Scientist: The target is a helix-turn-helix protein with this sequence: MSGDNGEDEIDGPGMNVRVKEFLFRSRTAPTRATTQATHVRDRKFNGSTKAMAAAYGVTPRTVSRWIDGSRKPVKYADRLQRDATEVQTTPRGRERRAREMEARGDRSGIGARVGRAHTFQVRGSDAVRARDIYLDLTGAQVAALARATEESEVQGIIKQALADNFNGGSVYGGFSADDFEFDIDDVDYSGS

The starting minibinder is: KIELNKSSYKKFAKALIKFFPENKSFDDEERVKELADFVEENFSVEGEEFKSLLEQLREAPKKYTLKEAVLEIAFAAQEYAYENQ

Colleague: Every structure and binding outcome here is a prediction from a modelled interface, not a measurement.

Scientist: Would the Y82F variant, in binder helix 4, be predicted to bind less well than its parent, the starting design?

Colleague: No, it is predicted to bind about as well. Either ring rests against target Y134, so the hydroxyl seems dispensable in this parent.

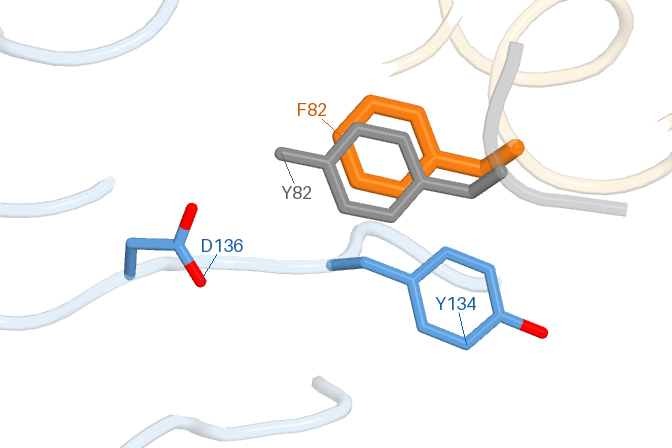
Y82F is shown with the old side chain in gray, the new one in orange, and target Y134 and D136 in blue. Each close-up shows one of several predicted models, with close polar atoms joined by dashes; the text goes by what most predictions agree on, which may be fewer bonds.

Scientist: After K6Q in helix 1, how well is the binder expected to bind?

Colleague: Probably about as well as before. Neither side chain keeps a steady contact with the target, which may be why losing the charge matters little.

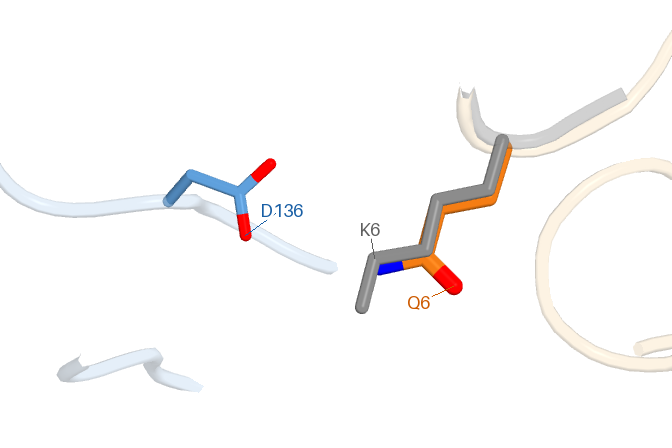
K6Q is shown with target D136.

Scientist: What is the expected outcome of F75Y in helix 4?

Colleague: Probably unchanged binding. Tyrosine keeps the ring's contacts with target T119, R131, I133 and F166. It loses target F180, and binder Q78 leaves target I133, but the remaining packing apparently suffices.

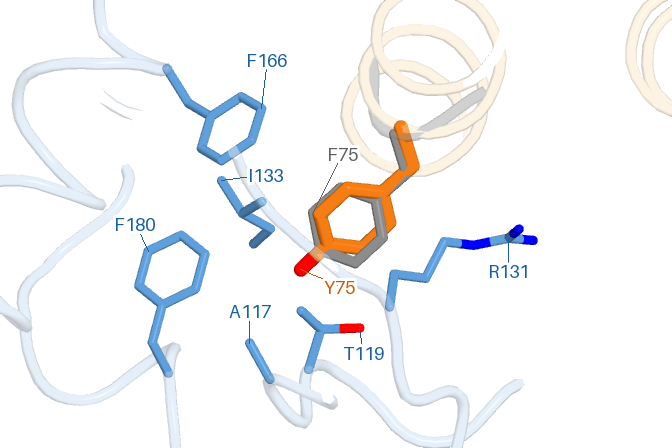
F75Y is shown with target T119, R131, I133, F166 and F180.

Scientist: In the predictions, can T65Y, in the loop before helix 4, out-bind the parent?

Colleague: No, the prediction is a tie. The larger ring lies against target R123, as threonine does. Elsewhere, binder Q78 gains contact with target F166 while binder E22 loses target Y172.

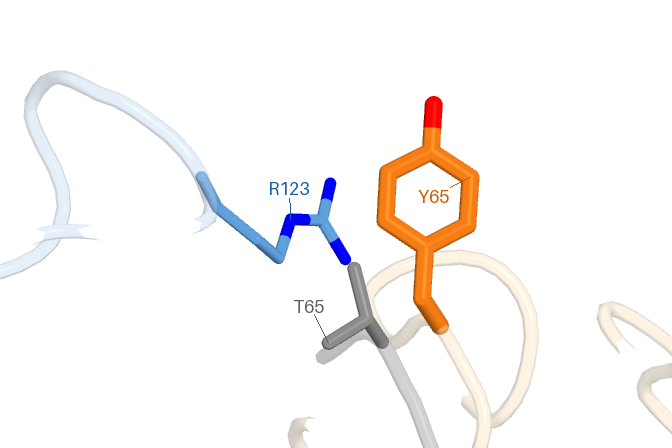
T65Y is shown with target R123.

Scientist: Assuming the helix 3 variant E49D were built, would it beat the parent?

Colleague: Probably not; they'd be even. The shorter aspartate loses the salt bridge to target R129, and binder Q78 slips off target I133. That suggests the bridge contributes little.

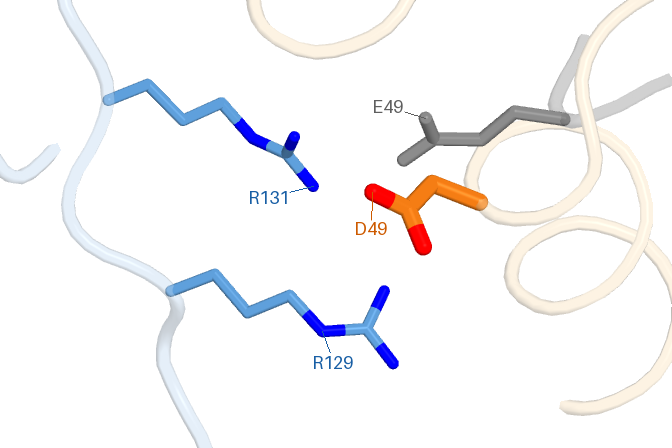
E49D is shown with target R129 and R131.

Scientist: Does Q78L in helix 4 improve recognition of the target?

Colleague: No, predicted recognition is unaffected. Glutamine touches target I133 and Y134 and hydrogen-bonds to the latter's backbone. Leucine cannot make that bond, but its nonpolar contact with target I133 and F166 may compensate.

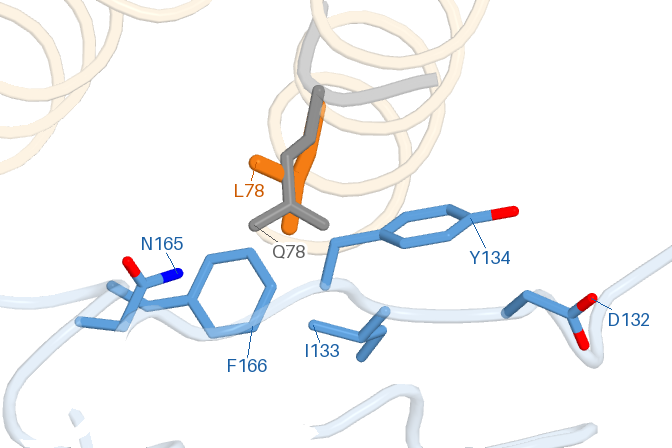
Q78L is shown with target I133, Y134 and F166.

Scientist: Would the K6H variant be expected to bind less well than the parent?

Colleague: No, probably about as well. Like lysine, histidine finds no lasting partner on the target here. The starting design is still the parent.

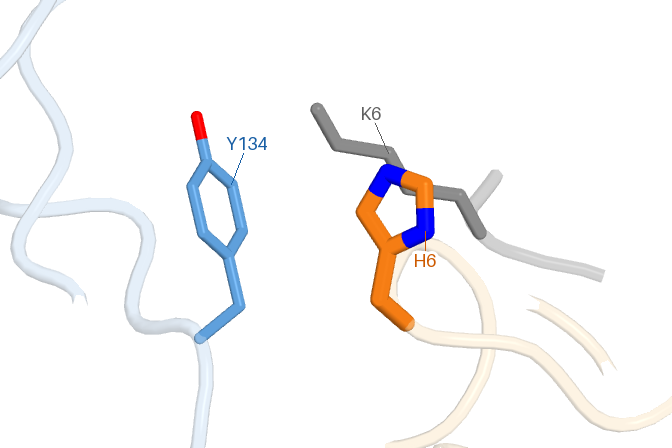
K6H is shown with target Y134, with the old binder laid onto the new pose.

Scientist: After I17Q in helix 1, how well is the binder predicted to bind?

Colleague: Probably far better than before. Isoleucine sits against target N167 and F175. Glutamine touches target N167 and G173 and hydrogen-bonds to the backbone of target F166 and G174. Its amide likely satisfies polar backbone groups that a hydrocarbon cannot. Although binder E22 loses target Y172, this variant becomes the parent.

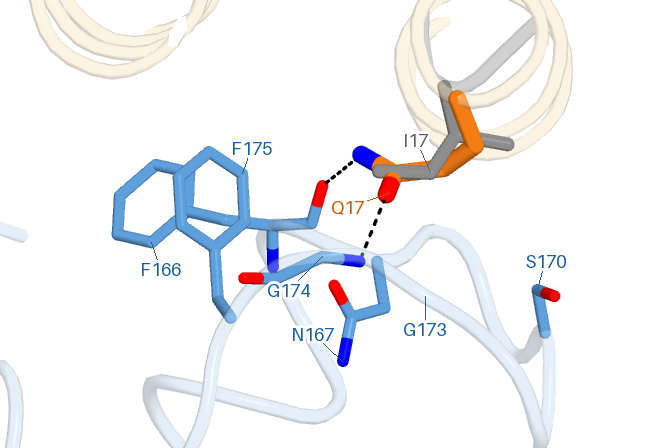
I17Q is shown with target F166, N167, G173, G174 and F175.

Scientist: What outcome is expected from F75I?

Colleague: Probably unchanged binding. Isoleucine keeps target R131 and F166 but loses I133. Binder K67 gains target F120, and binder E49 loses a salt bridge to target R131. With tyrosine also tolerated, position 75 seems to accept various bulky, largely nonpolar side chains.

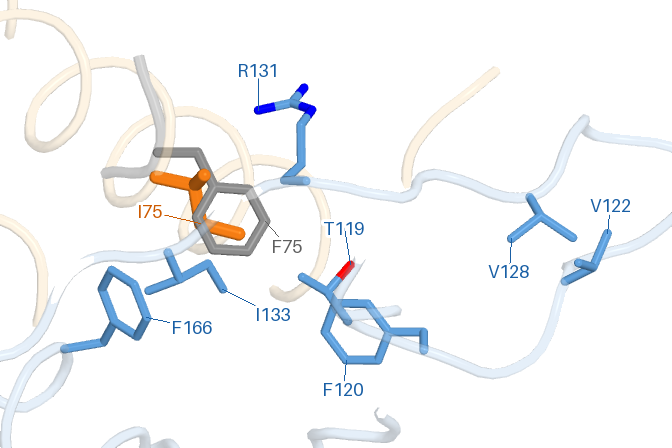
F75I is shown with target R131, I133 and F166.

Scientist: As modelled, can F20Y, in the loop after helix 1, out-bind the parent?

Colleague: No, it is predicted to fall far short. Phenylalanine lies against target G174 and F175. Tyrosine keeps the first, loses the second and hydrogen-bonds to the backbone of target F166. Meanwhile, binder Q17 loses target G173 and its bond to target G174, and binder K14 leaves target G168, though binder F75 gains target T119. The hydroxyl seems to win its bond by disturbing a better arrangement around binder Q17.

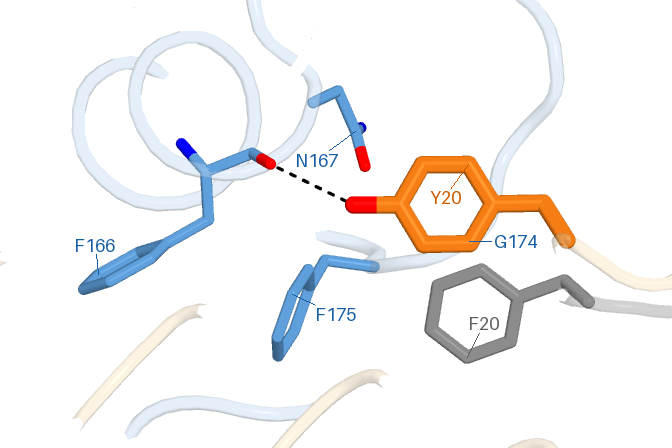
F20Y is shown with target F166, N167, G174 and F175.

Scientist: If Y82K were built, would it beat the parent?

Colleague: Probably not; it would fall short. In this parent, tyrosine touches target Y134 and hydrogen-bonds to target D136. Lysine keeps only the Y134 contact, and a flexible chain may cover that ring less well. Binder E49 also loses its bridge to target R131, and gains elsewhere, including a bridge from binder D27 to target R123, apparently do not compensate.

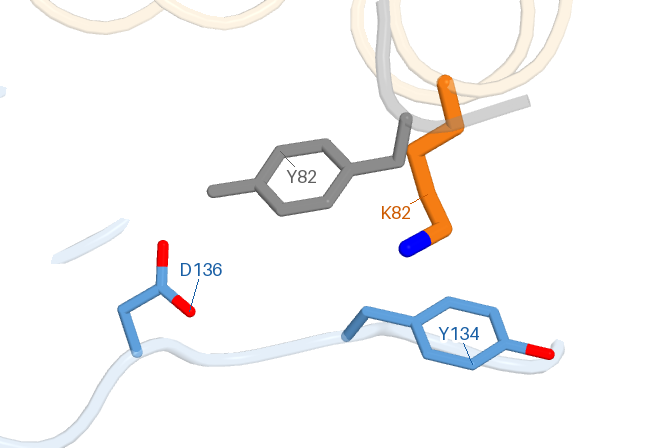
Y82K is shown with target Y134 and D136.

Scientist: Does E72K in helix 4 confer better recognition?

Colleague: No, modelled recognition stays about the same. Glutamate contacts target V128 and forms a salt bridge with target R131, whereas lysine only grazes target D126, A127 and V128. The contacts don't explain why reversing the charge is tolerated.

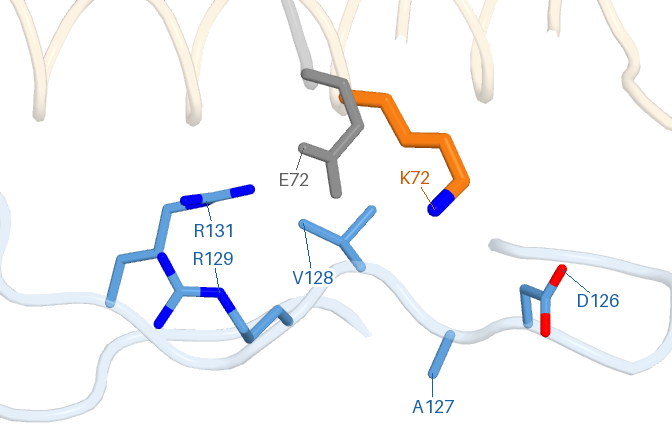
E72K is shown with target D126, A127, V128 and R131.

Scientist: Would the Q78A variant be expected to bind less well than the parent?

Colleague: Yes, weaker binding is predicted. Alanine just brushes target I133 and gives up both the packing and the backbone bond with target Y134. Unlike leucine, it probably has too little bulk to compensate. Binder Q17 also loses target G173.

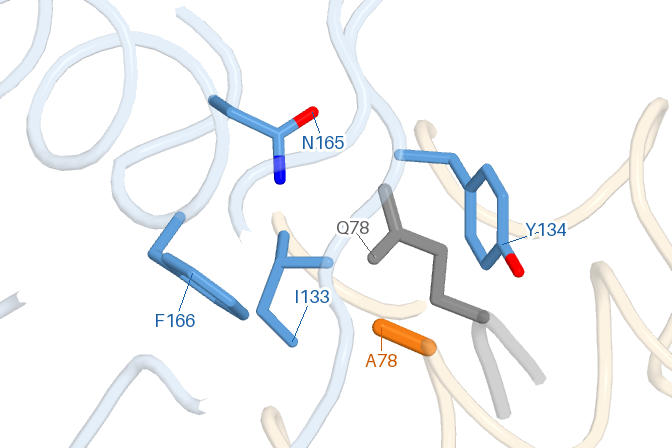
Q78A is shown with target I133 and Y134.

Scientist: After Q78N, how well is the binder predicted to bind?

Colleague: Probably better than before. Asparagine keeps the contact with target I133 and the backbone bond to target Y134. Binder Y82 now packs against target D136, and binder E83 hydrogen-bonds to target Y134, though it also nears the like-charged target D132. The shorter amide may let helix 4 settle better against this strand. Q78N joins I17Q in the parent.

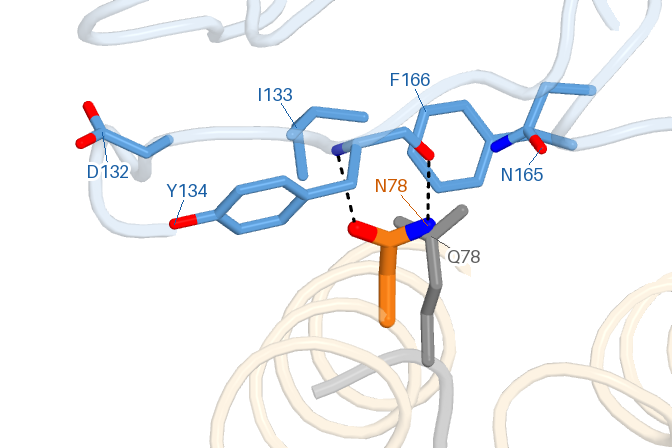
Q78N is shown with target D132, I133 and Y134.

Scientist: What is the expected outcome of K67Y in helix 4?

Colleague: Probably improved binding. Lysine touches target F175 and forms a salt bridge with target D179. Tyrosine keeps the F175 contact, while binder K24 takes over the bridge. A ring may suit that aromatic neighbour better, with the target's charge still paired. K67Y is carried forward too.

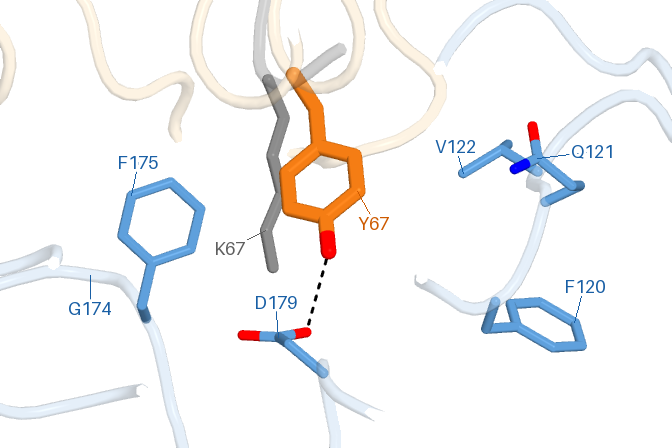
K67Y is shown with target F175 and D179.

Scientist: In the predictions, can the T65Q variant out-bind the parent?

Colleague: No, it is expected to fall short. Threonine has no steady target contact in this parent, while glutamine reaches target R123. Tyrosine touches the same residue without penalty in the starting design, so that contact doesn't explain the loss.

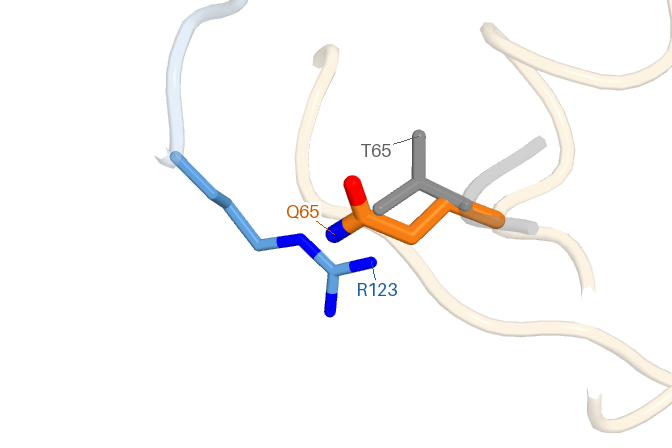
T65Q is shown with target R123.

Scientist: Assuming P21Q were built, in the loop after helix 1, would it beat the parent?

Colleague: Probably not; it is predicted to bind less well. Proline makes no lasting target contact, and glutamine only skims target Y172, G173 and G174. However, binder F20 loses target F175, binder K24 loses its bridge to target D179, and binder N78 loses packing against target Y134. Proline's rigidity may hold the loop in a shape that positions its neighbours.

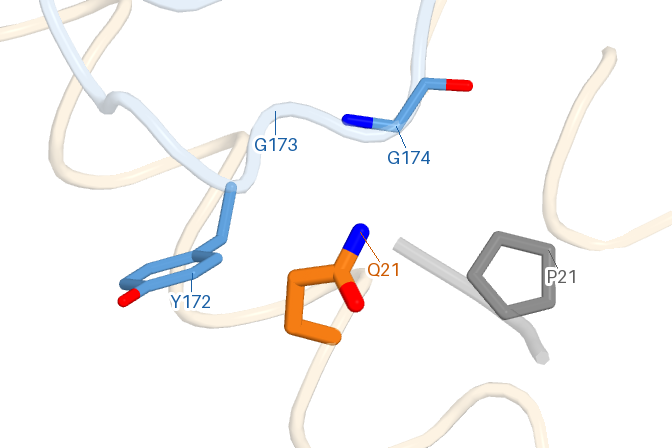
P21Q is shown with target Y172, G173 and G174, with the old binder laid onto the new pose.

Scientist: Which design is best overall?

Colleague: I17Q/K67Y/Q78N, which has a confidently modelled interface and is predicted to bind far better than the start. Its sequence is: KIELNKSSYKKFAKALQKFFPENKSFDDEERVKELADFVEENFSVEGEEFKSLLEQLREAPKKYTLYEAVLEIAFAANEYAYENQ

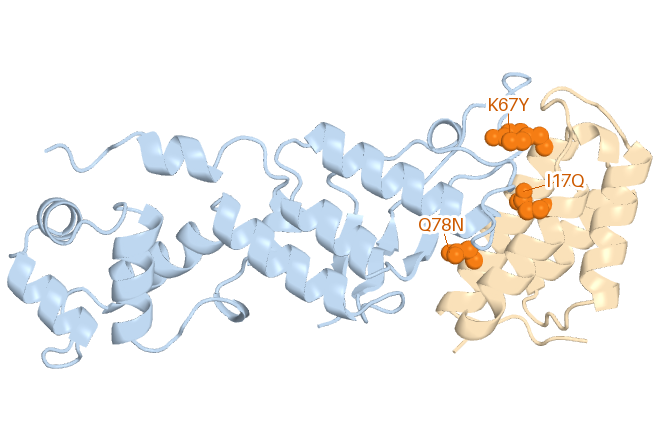
The whole final complex is shown with the target in pale blue, the binder in pale orange and the I17Q/K67Y/Q78N side chains as orange spheres.

Scientist: What does this target want from a binder?

Colleague: The predictions favor nonpolar packing around target F166 and F175, together with amides that reach the target's backbone. On the binder, that means glutamine at 17, bonding to target F166 and G174, and asparagine at 78, bonding to target Y134. Binder F20 and Y67 cover target F175, alongside binder V70 and L71, whose importance is untested. Proline is favored at binder position 21 and an aromatic ring at 82, against target Y134, while 75 accepts phenylalanine, tyrosine or isoleucine.

The salt bridges from binder E49 and E72 each appear dispensable. The predictions argue against adding a hydroxyl to binder F20, trimming position 78 to alanine, and placing lysine at 82 or glutamine at 21 or 65. A new contact seems a poor trade when it disturbs the backbone bonds of binder Q17 or the packing on target F175.